Changes to a minibinder designed against an archaeal ACT domain-containing protein

The target, an archaeal ACT domain-containing protein or possibly one domain of it, had this sequence: MIFYKVIGMLTIKNYKRPIAAISIAGERSRLTPAVLIKFMEPLSKNKIQIYAISTGEKEIILFVDQAESDKAVIALTEIASESSFENIEVRRGLGMVTVSGPELVNTPGILNKLTQPIAKAKINIVNITTAFDSIIFFFDMEDSEKAFKIWENYVPEKMGMIKKTTEKIKKAIKRIIPRI

The starting design was a minibinder of 66 residues: MPEHLAPYTPAQIERIKQDLMAEEGATPEEFEEAYQALAKLPGPPPPGFNLKKALRLLIRVMRRQR

Structure prediction before any mutation:
Amino acid sequence: MIFYKVIGMLTIKNYKRPIAAISIAGERSRLTPAVLIKFMEPLSKNKIQIYAISTGEKEIILFVDQAESDKAVIALTEIASESSFENIEVRRGLGMVTVSGPELVNTPGILNKLTQPIAKAKINIVNITTAFDSIIFFFDMEDSEKAFKIWENYVPEKMGMIKKTTEKIKKAIKRIIPRI
Amino acid sequence: MPEHLAPYTPAQIERIKQDLMAEEGATPEEFEEAYQALAKLPGPPPPGFNLKKALRLLIRVMRRQR
């Protein structure tokens, strides 16, 4: 189930079911496009939606509906058994909030306007995934509702005058996502 | 025999069970839970599939989630 609100030229969707992050890692592993495809295949065979993928040199993190996480872990264990990835961990209880709309493309500093009040409230962003006109945020589940409530008070006119905001967003994104 | 586990004979599966009990301290219940979870996967296993390694890894994951 998705609850959403249109705020200015943005649509904010709060995915109401918990998300799980499945981490697959190995000290001797090396992530390549071929390896990534191998880990995605069993999820496709099992018809499991992947909401986001985070990658590092020795680690893959897959975000799925928590209700699918047990099946996903089992399938991923199979692929890990033929590789140098020897550690699978699951983080449950995540909330997903998606922000989309033309304002993300057309408004300089909009990302900072969205993330500044989240940071000020000391809400941890577990993961952030960006696309052309959308951003997917992952929080601890109790924080997703707080973040959604903060953003429903967003007023584009009042937020438009903060010129240095982009630098703060780059810092916040770098701390949470090693590469964007 | 589930297609996913078809390359393994009952004797091989029993040997793996005994190995994991010795090596991981796995209980029969932990082994059976992991085994049945893998048996439910669709289709044949990928090339290079290693049942013992898959069971070991899955048992470790399941223990962390308790």

The site centered on a target helix bearing Ile74, Thr77 and Glu78, and extended to a strand containing Asn87 and Ile88. The binder covered it mainly with its third helix and the preceding loop. None of the binders was made or assayed, and all structures and binding outcomes were computed.

Round 1 introduced p.Pro47Tyr in that loop, where the proline only grazed target Glu82. The variant was predicted to engage the target less tightly than the running best, then the starting design. It could not be placed reliably on the target, but the rigid proline may have helped to shape the loop.

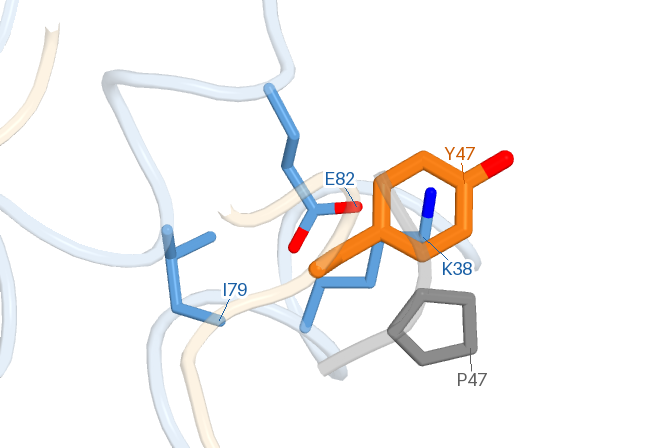
The p.Pro47Tyr variant laid onto the earlier pose near target Lys38, Ile79 and Glu82, with the old side chain gray, the new one orange and target residues blue. Each close-up shows one of several predicted models, with close polar atoms joined by dashes; only those that persist from model to model count as bonds in the text.

Round 2 made p.Gln65Leu in the third helix, where the glutamine lay against target Arg92 and hydrogen-bonded to it. As a variant of the running best, this was a weaker predicted binder. Its binding geometry was uncertain, though the position may suit a polar amide better than a hydrocarbon chain.

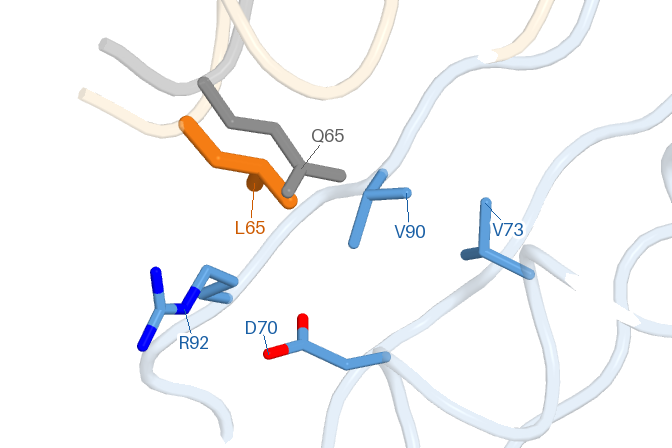
The p.Gln65Leu change with target Asp70, Val73, Val90 and Arg92.

Round 3 tried p.Phe49Ala/p.Leu57Gln. The loop phenylalanine had rested on target Glu78, and the third-helix leucine on target Thr77, Ala80 and Glu86. The variant was expected to bind less avidly than the running best. No dependable pose emerged, and either loss of a hydrophobic side chain could have been responsible.

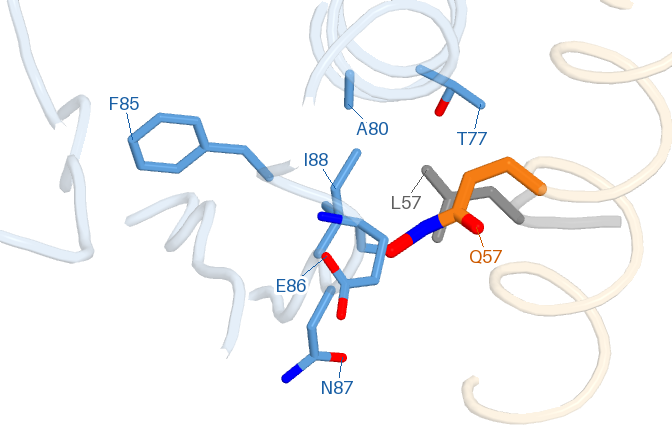
The p.Leu57Gln change with target Thr77, Ala80, Glu86 and Ile88.

Round 4 combined p.Met1Gln/p.Leu55Ala, at the amino terminus and in the third helix, where neither residue consistently touched the target. The predicted outcome for engagement was an improvement, and both changes were carried forward. The new residues also lacked steady contacts, but binder Pro42 now leaned on target Lys45, and the backbone of binder Pro44 hydrogen-bonded to that lysine. Some packing on target Glu78 and Ile79 was lost. The loop may have settled differently, although neither change could be credited alone.

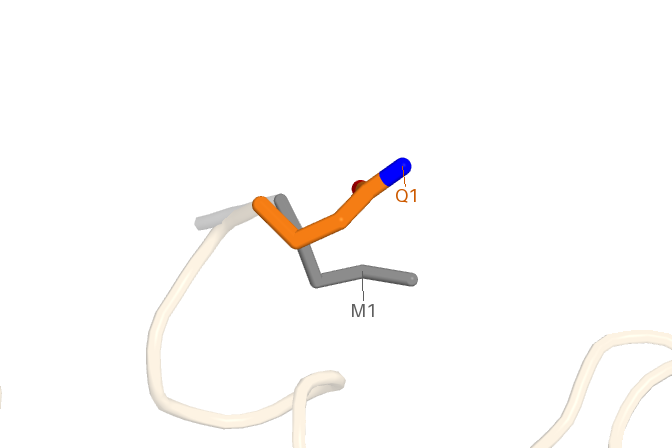
The p.Met1Gln change, with no target residue close enough to draw.

Round 5 applied p.Leu57Ala to a leucine then lying against target Ala80 and Glu86. The binder bearing it was predicted to engage the target far less tightly than the running best. Its placement was unresolved, but a methyl group was probably too small to fill the space between the target's helix and strand.

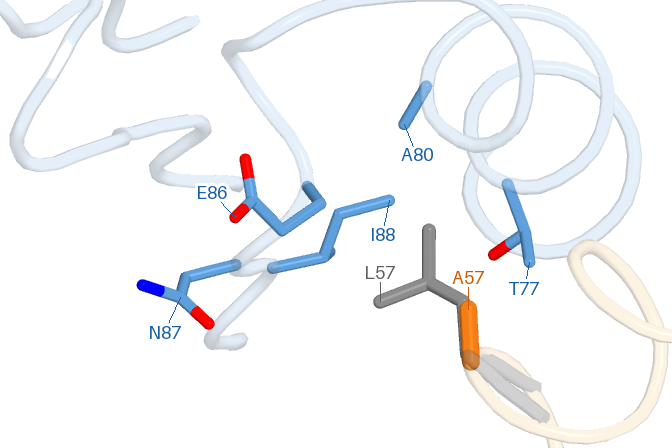
The p.Leu57Ala change with target Thr77, Ala80, Glu86 and Ile88.

Round 6 paired p.Pro46His/p.Leu57Ser. The loop proline had touched target Glu78 and Glu82, and the leucine target Ala80 and Glu86. This variant was computed to be a much weaker binder than the running best, and it had no reliable pose. A small, polar serine could plausibly account for the loss, given the alanine result, so the histidine's effect remained unknown.

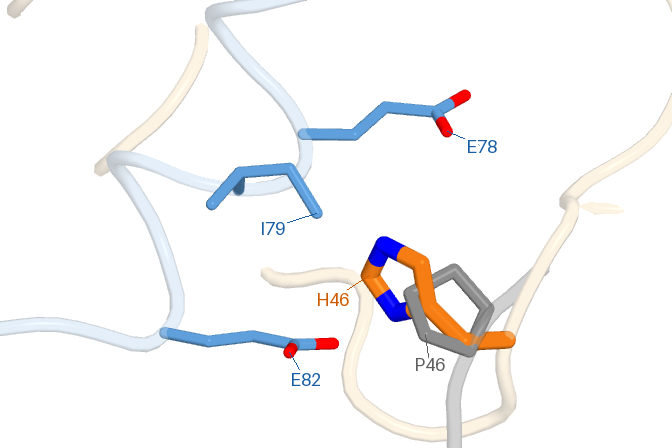
The p.Pro46His change with target Glu78, Ile79 and Glu82.

Round 7 placed p.Ala54Tyr in the third helix, where the alanine lightly brushed target Thr77 and Ser81. The variant was expected to bind less avidly than the running best. It adopted a different pose, with the tyrosine against target Met40, suggesting that the original arrangement had no room for a large ring.

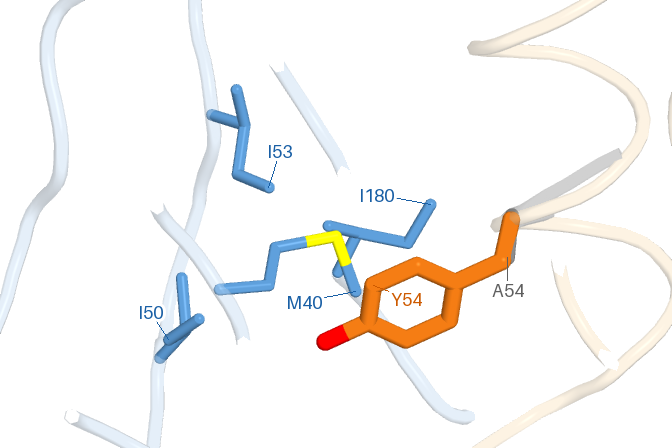
The p.Ala54Tyr change, with the old binder laid onto the new pose near target Met40, Ile50, Ile53 and Ile180.

Round 8 tested p.Phe49Ala alone, removing the ring that rested on target Glu78. The modelled outcome for engagement was an improvement, and the change was kept. The alanine only skimmed target Glu78 and Glu82. Binder His4 regained packing on target Glu78, binder Pro46 shifted from target Glu82 to Ile79, and binder Pro42 exchanged its packing on target Lys45 for a backbone hydrogen bond. Less bulk may have let the loop seat better. This also implicated p.Leu57Gln in the round 3 loss, although the background differed.

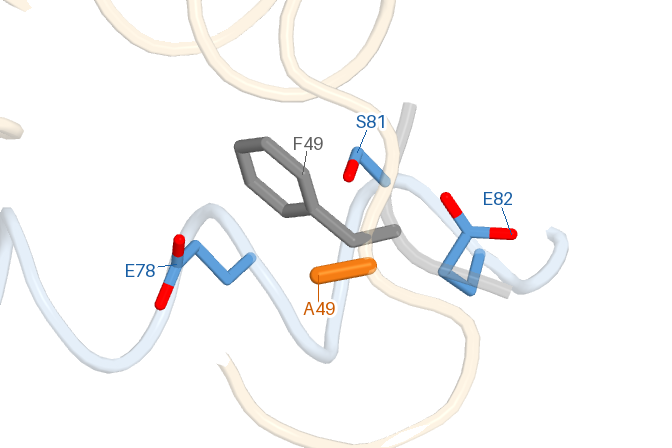
The p.Phe49Ala change with target Glu78, Ser81 and Glu82.

Round 9 introduced p.Leu38Gln/p.Leu41Met. Binder Leu38, in the second helix, had contacted target Ile74 and Glu78, while Leu41, in the following loop, had contacted target Ile74 and Ala75. The variant was predicted to engage the target less tightly than the running best. The methionine kept the leucine's partners and added target Lys71, but the glutamine hardly reached its own. Binder Pro42 lost its contacts with target Lys45 and Asn46, and binder Leu57 traded target Ile88 for Glu86. Thinner hydrophobic cover on target Ile74 was a plausible cause, though the changes were not separated.

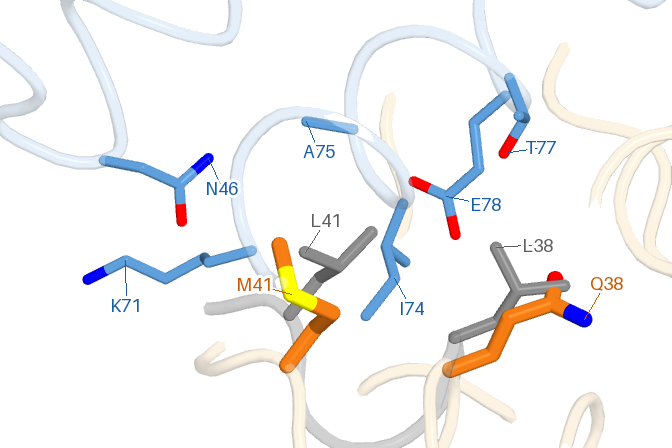
The p.Leu38Gln/p.Leu41Met changes with target Lys71, Ile74, Ala75 and Glu78.

Round 10 made p.Leu57Val, where the leucine now sat among target Thr77, Ala80, Ser81 and Ile88. As a variant of the running best, it was a weaker predicted binder. Valine retained those contacts except for Ala80. Together with the earlier replacements, this suggested that the position needed leucine's reach as well as its hydrophobicity.

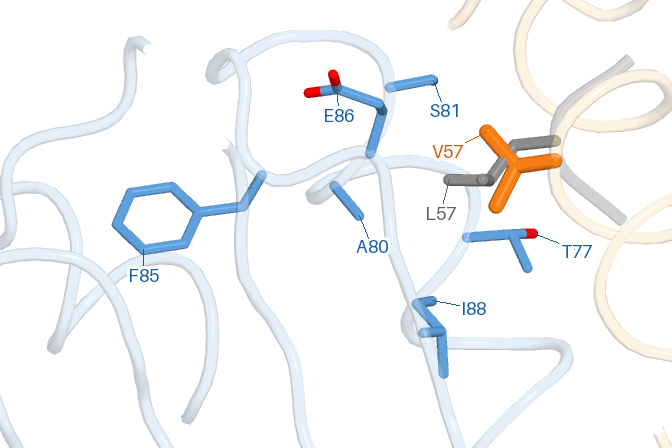
The p.Leu57Val change with target Thr77, Ala80, Ser81 and Ile88.

Round 11 applied p.Leu58Phe to a third-helix residue covering target Ile74 and Thr77. The binder with this change was expected to bind less avidly than the running best. The ring kept only the contact with target Ile74, and binder Arg64 lost its hydrogen bond to target Asn87. A flat, bulkier side chain may have fitted poorly and nudged the helix.

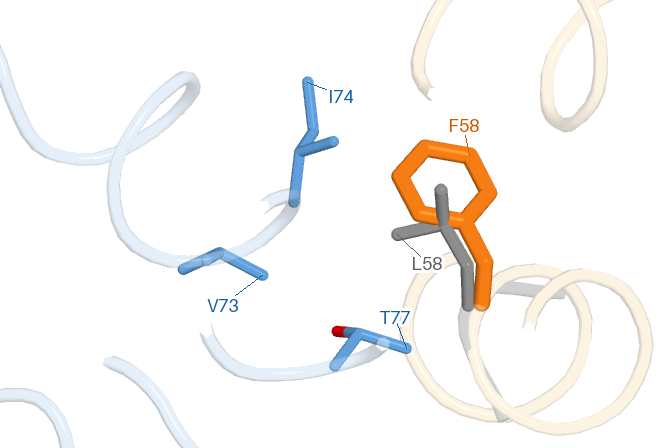
The p.Leu58Phe change with target Val73, Ile74 and Thr77.

Round 12 tried p.Lys53Arg in the third helix, where the lysine by then formed a salt bridge with target Glu82. The predicted outcome for engagement was a large loss, and no trustworthy pose was available to explain it. Because the positive charge was conserved, the size or shape of arginine's guanidinium group was the likely difficulty.

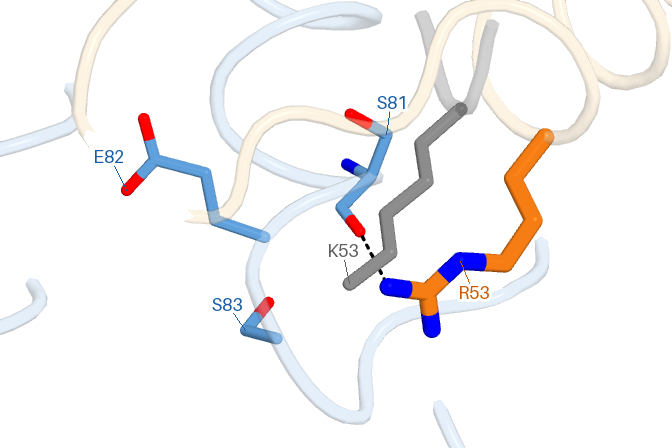
The p.Lys53Arg change with target Ser81, Glu82 and Ser83.

Round 13 introduced p.Met62Arg late in the third helix, where the methionine had no stable target contact. The binder bearing it was predicted to engage the target more tightly than the running best, which it replaced. The arginine formed a salt bridge with target Asp70, and binder Ala54 settled against target Thr77, while binder Gln65 lost its hydrogen bond to target Arg92. A long, positive side chain within reach of the aspartate probably outweighed that loss.

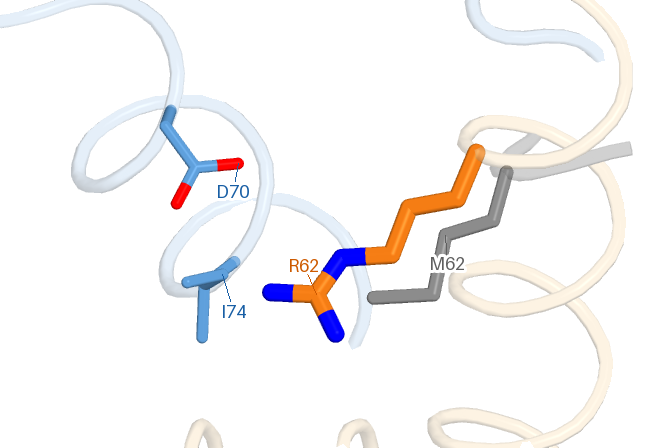
The p.Met62Arg change with target Asp70 and Ile74.

Round 14 made p.Pro7Lys in the binder's amino-terminal loop, at a residue with no persistent target contact. This variant was computed to be a stronger binder than the running best and was carried forward. The lysine found no steady partner either, so the contacts did not explain the gain.

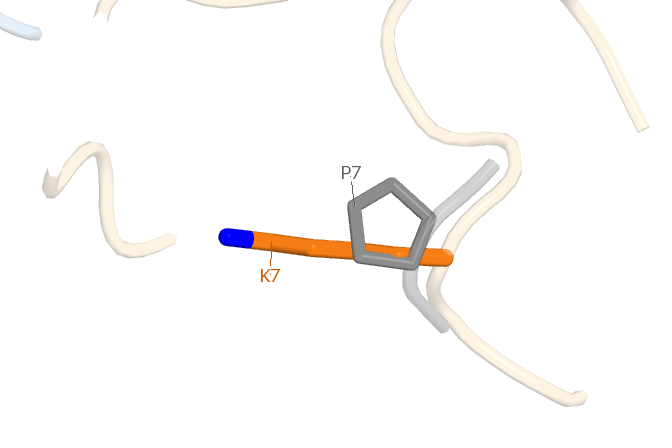
The p.Pro7Lys change, with no target residue near enough to show.

Round 15 tested p.Ala54Lys, where the alanine now nestled against target Thr77 and Glu78. The variant was expected to bind far less avidly than the running best. The lysine lay along target Glu78 and formed a salt bridge with it, and binder Leu41 also reached that glutamate. However, the contact with target Thr77 disappeared, binder Leu38 left target Ile74 and Glu78, and binder Ala49 left target Glu78. As with tyrosine here, extra bulk appeared to disturb the surrounding fit, despite the complementary charge.

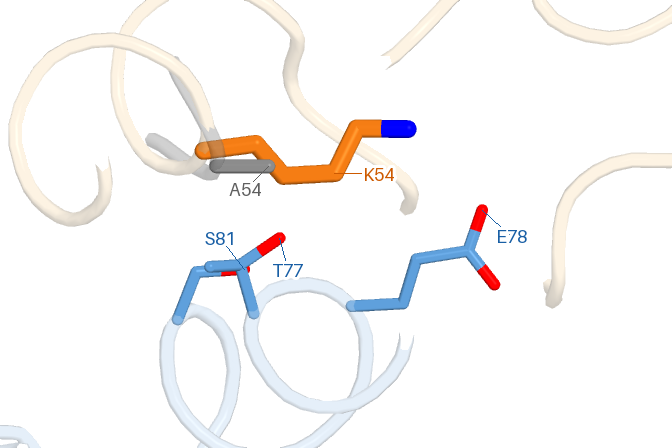
The p.Ala54Lys change with target Thr77, Glu78 and Ser81.

Round 16 combined p.Ile13Val/p.Gln65Leu. The first-helix isoleucine had no regular target contact, and the glutamine now only grazed target Asp70 and Val90. The predicted outcome for engagement was a large loss. The valine stayed out of the interface, while the leucine lay on target Val90 and Arg92. Binder Lys53 traded its salt bridge with target Glu82 for packing on Ser81, binder Leu57 slipped from target Ile88 to Glu86, and binder Pro42 lost its hydrogen bond to target Lys45. The new leucine, also unfavorable in round 2, may have drawn the binder out of position, but a contribution from the valine could not be excluded.

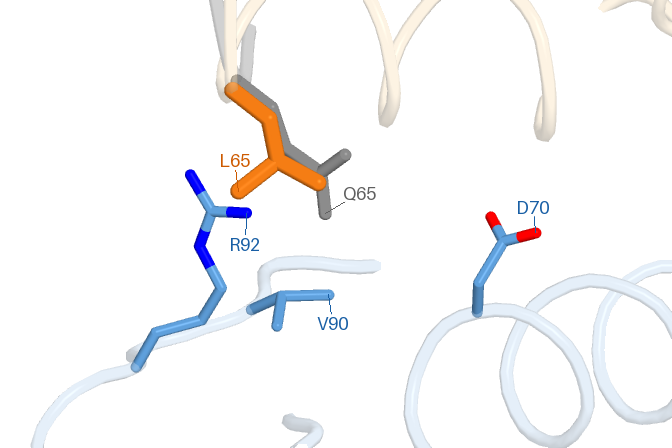
The p.Gln65Leu change with target Asp70, Val90 and Arg92.

The best design overall came from round 14 and had this sequence: QPEHLAKYTPAQIERIKQDLMAEEGATPEEFEEAYQALAKLPGPPPPGANLKKAARLLIRVRRRQR

It carried p.Met1Gln/p.Pro7Lys/p.Phe49Ala/p.Leu55Ala/p.Met62Arg and was predicted to bind far better than the starting design, with a confidently modelled interface.

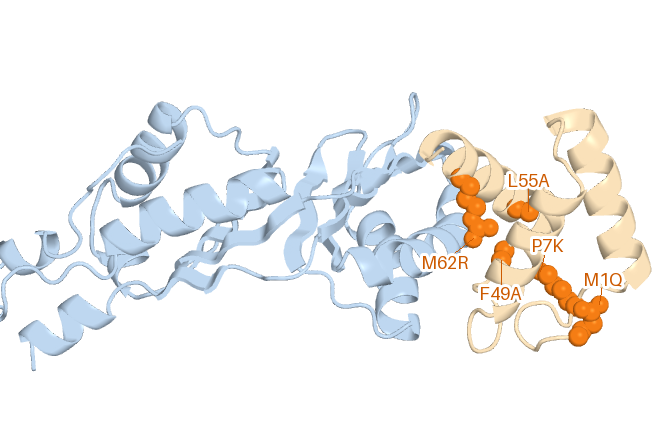
The whole final complex, with the target pale blue, the binder pale orange and side chains that differ from the start as orange spheres.

Against this target, the predictions favored an aliphatic core. Binder Ala37, Leu38, Leu41 and Leu58 covered target Ile74, binder Leu57 spanned target Thr77, Ala80, Ser81 and Ile88, and binder Val61 also met target Ile88. Polar contacts surrounded this core: binder His4 with target Glu78, binder Lys53 with target Glu82, binder Arg64 with target Asn87 and the Ile88 backbone, and the backbone of binder Pro42 and Pro44 with target Lys45. Arginine was favored at binder position 62, although its salt bridge with target Asp70 was not among the final model's steady contacts.

The predictions also favored small side chains at binder positions 49 and 54, proline at 47 and glutamine at 65. They argued against a shorter or polar residue at 57, phenylalanine at 58, arginine in place of lysine at 53, and bulk at 54 even when it supplied a salt bridge.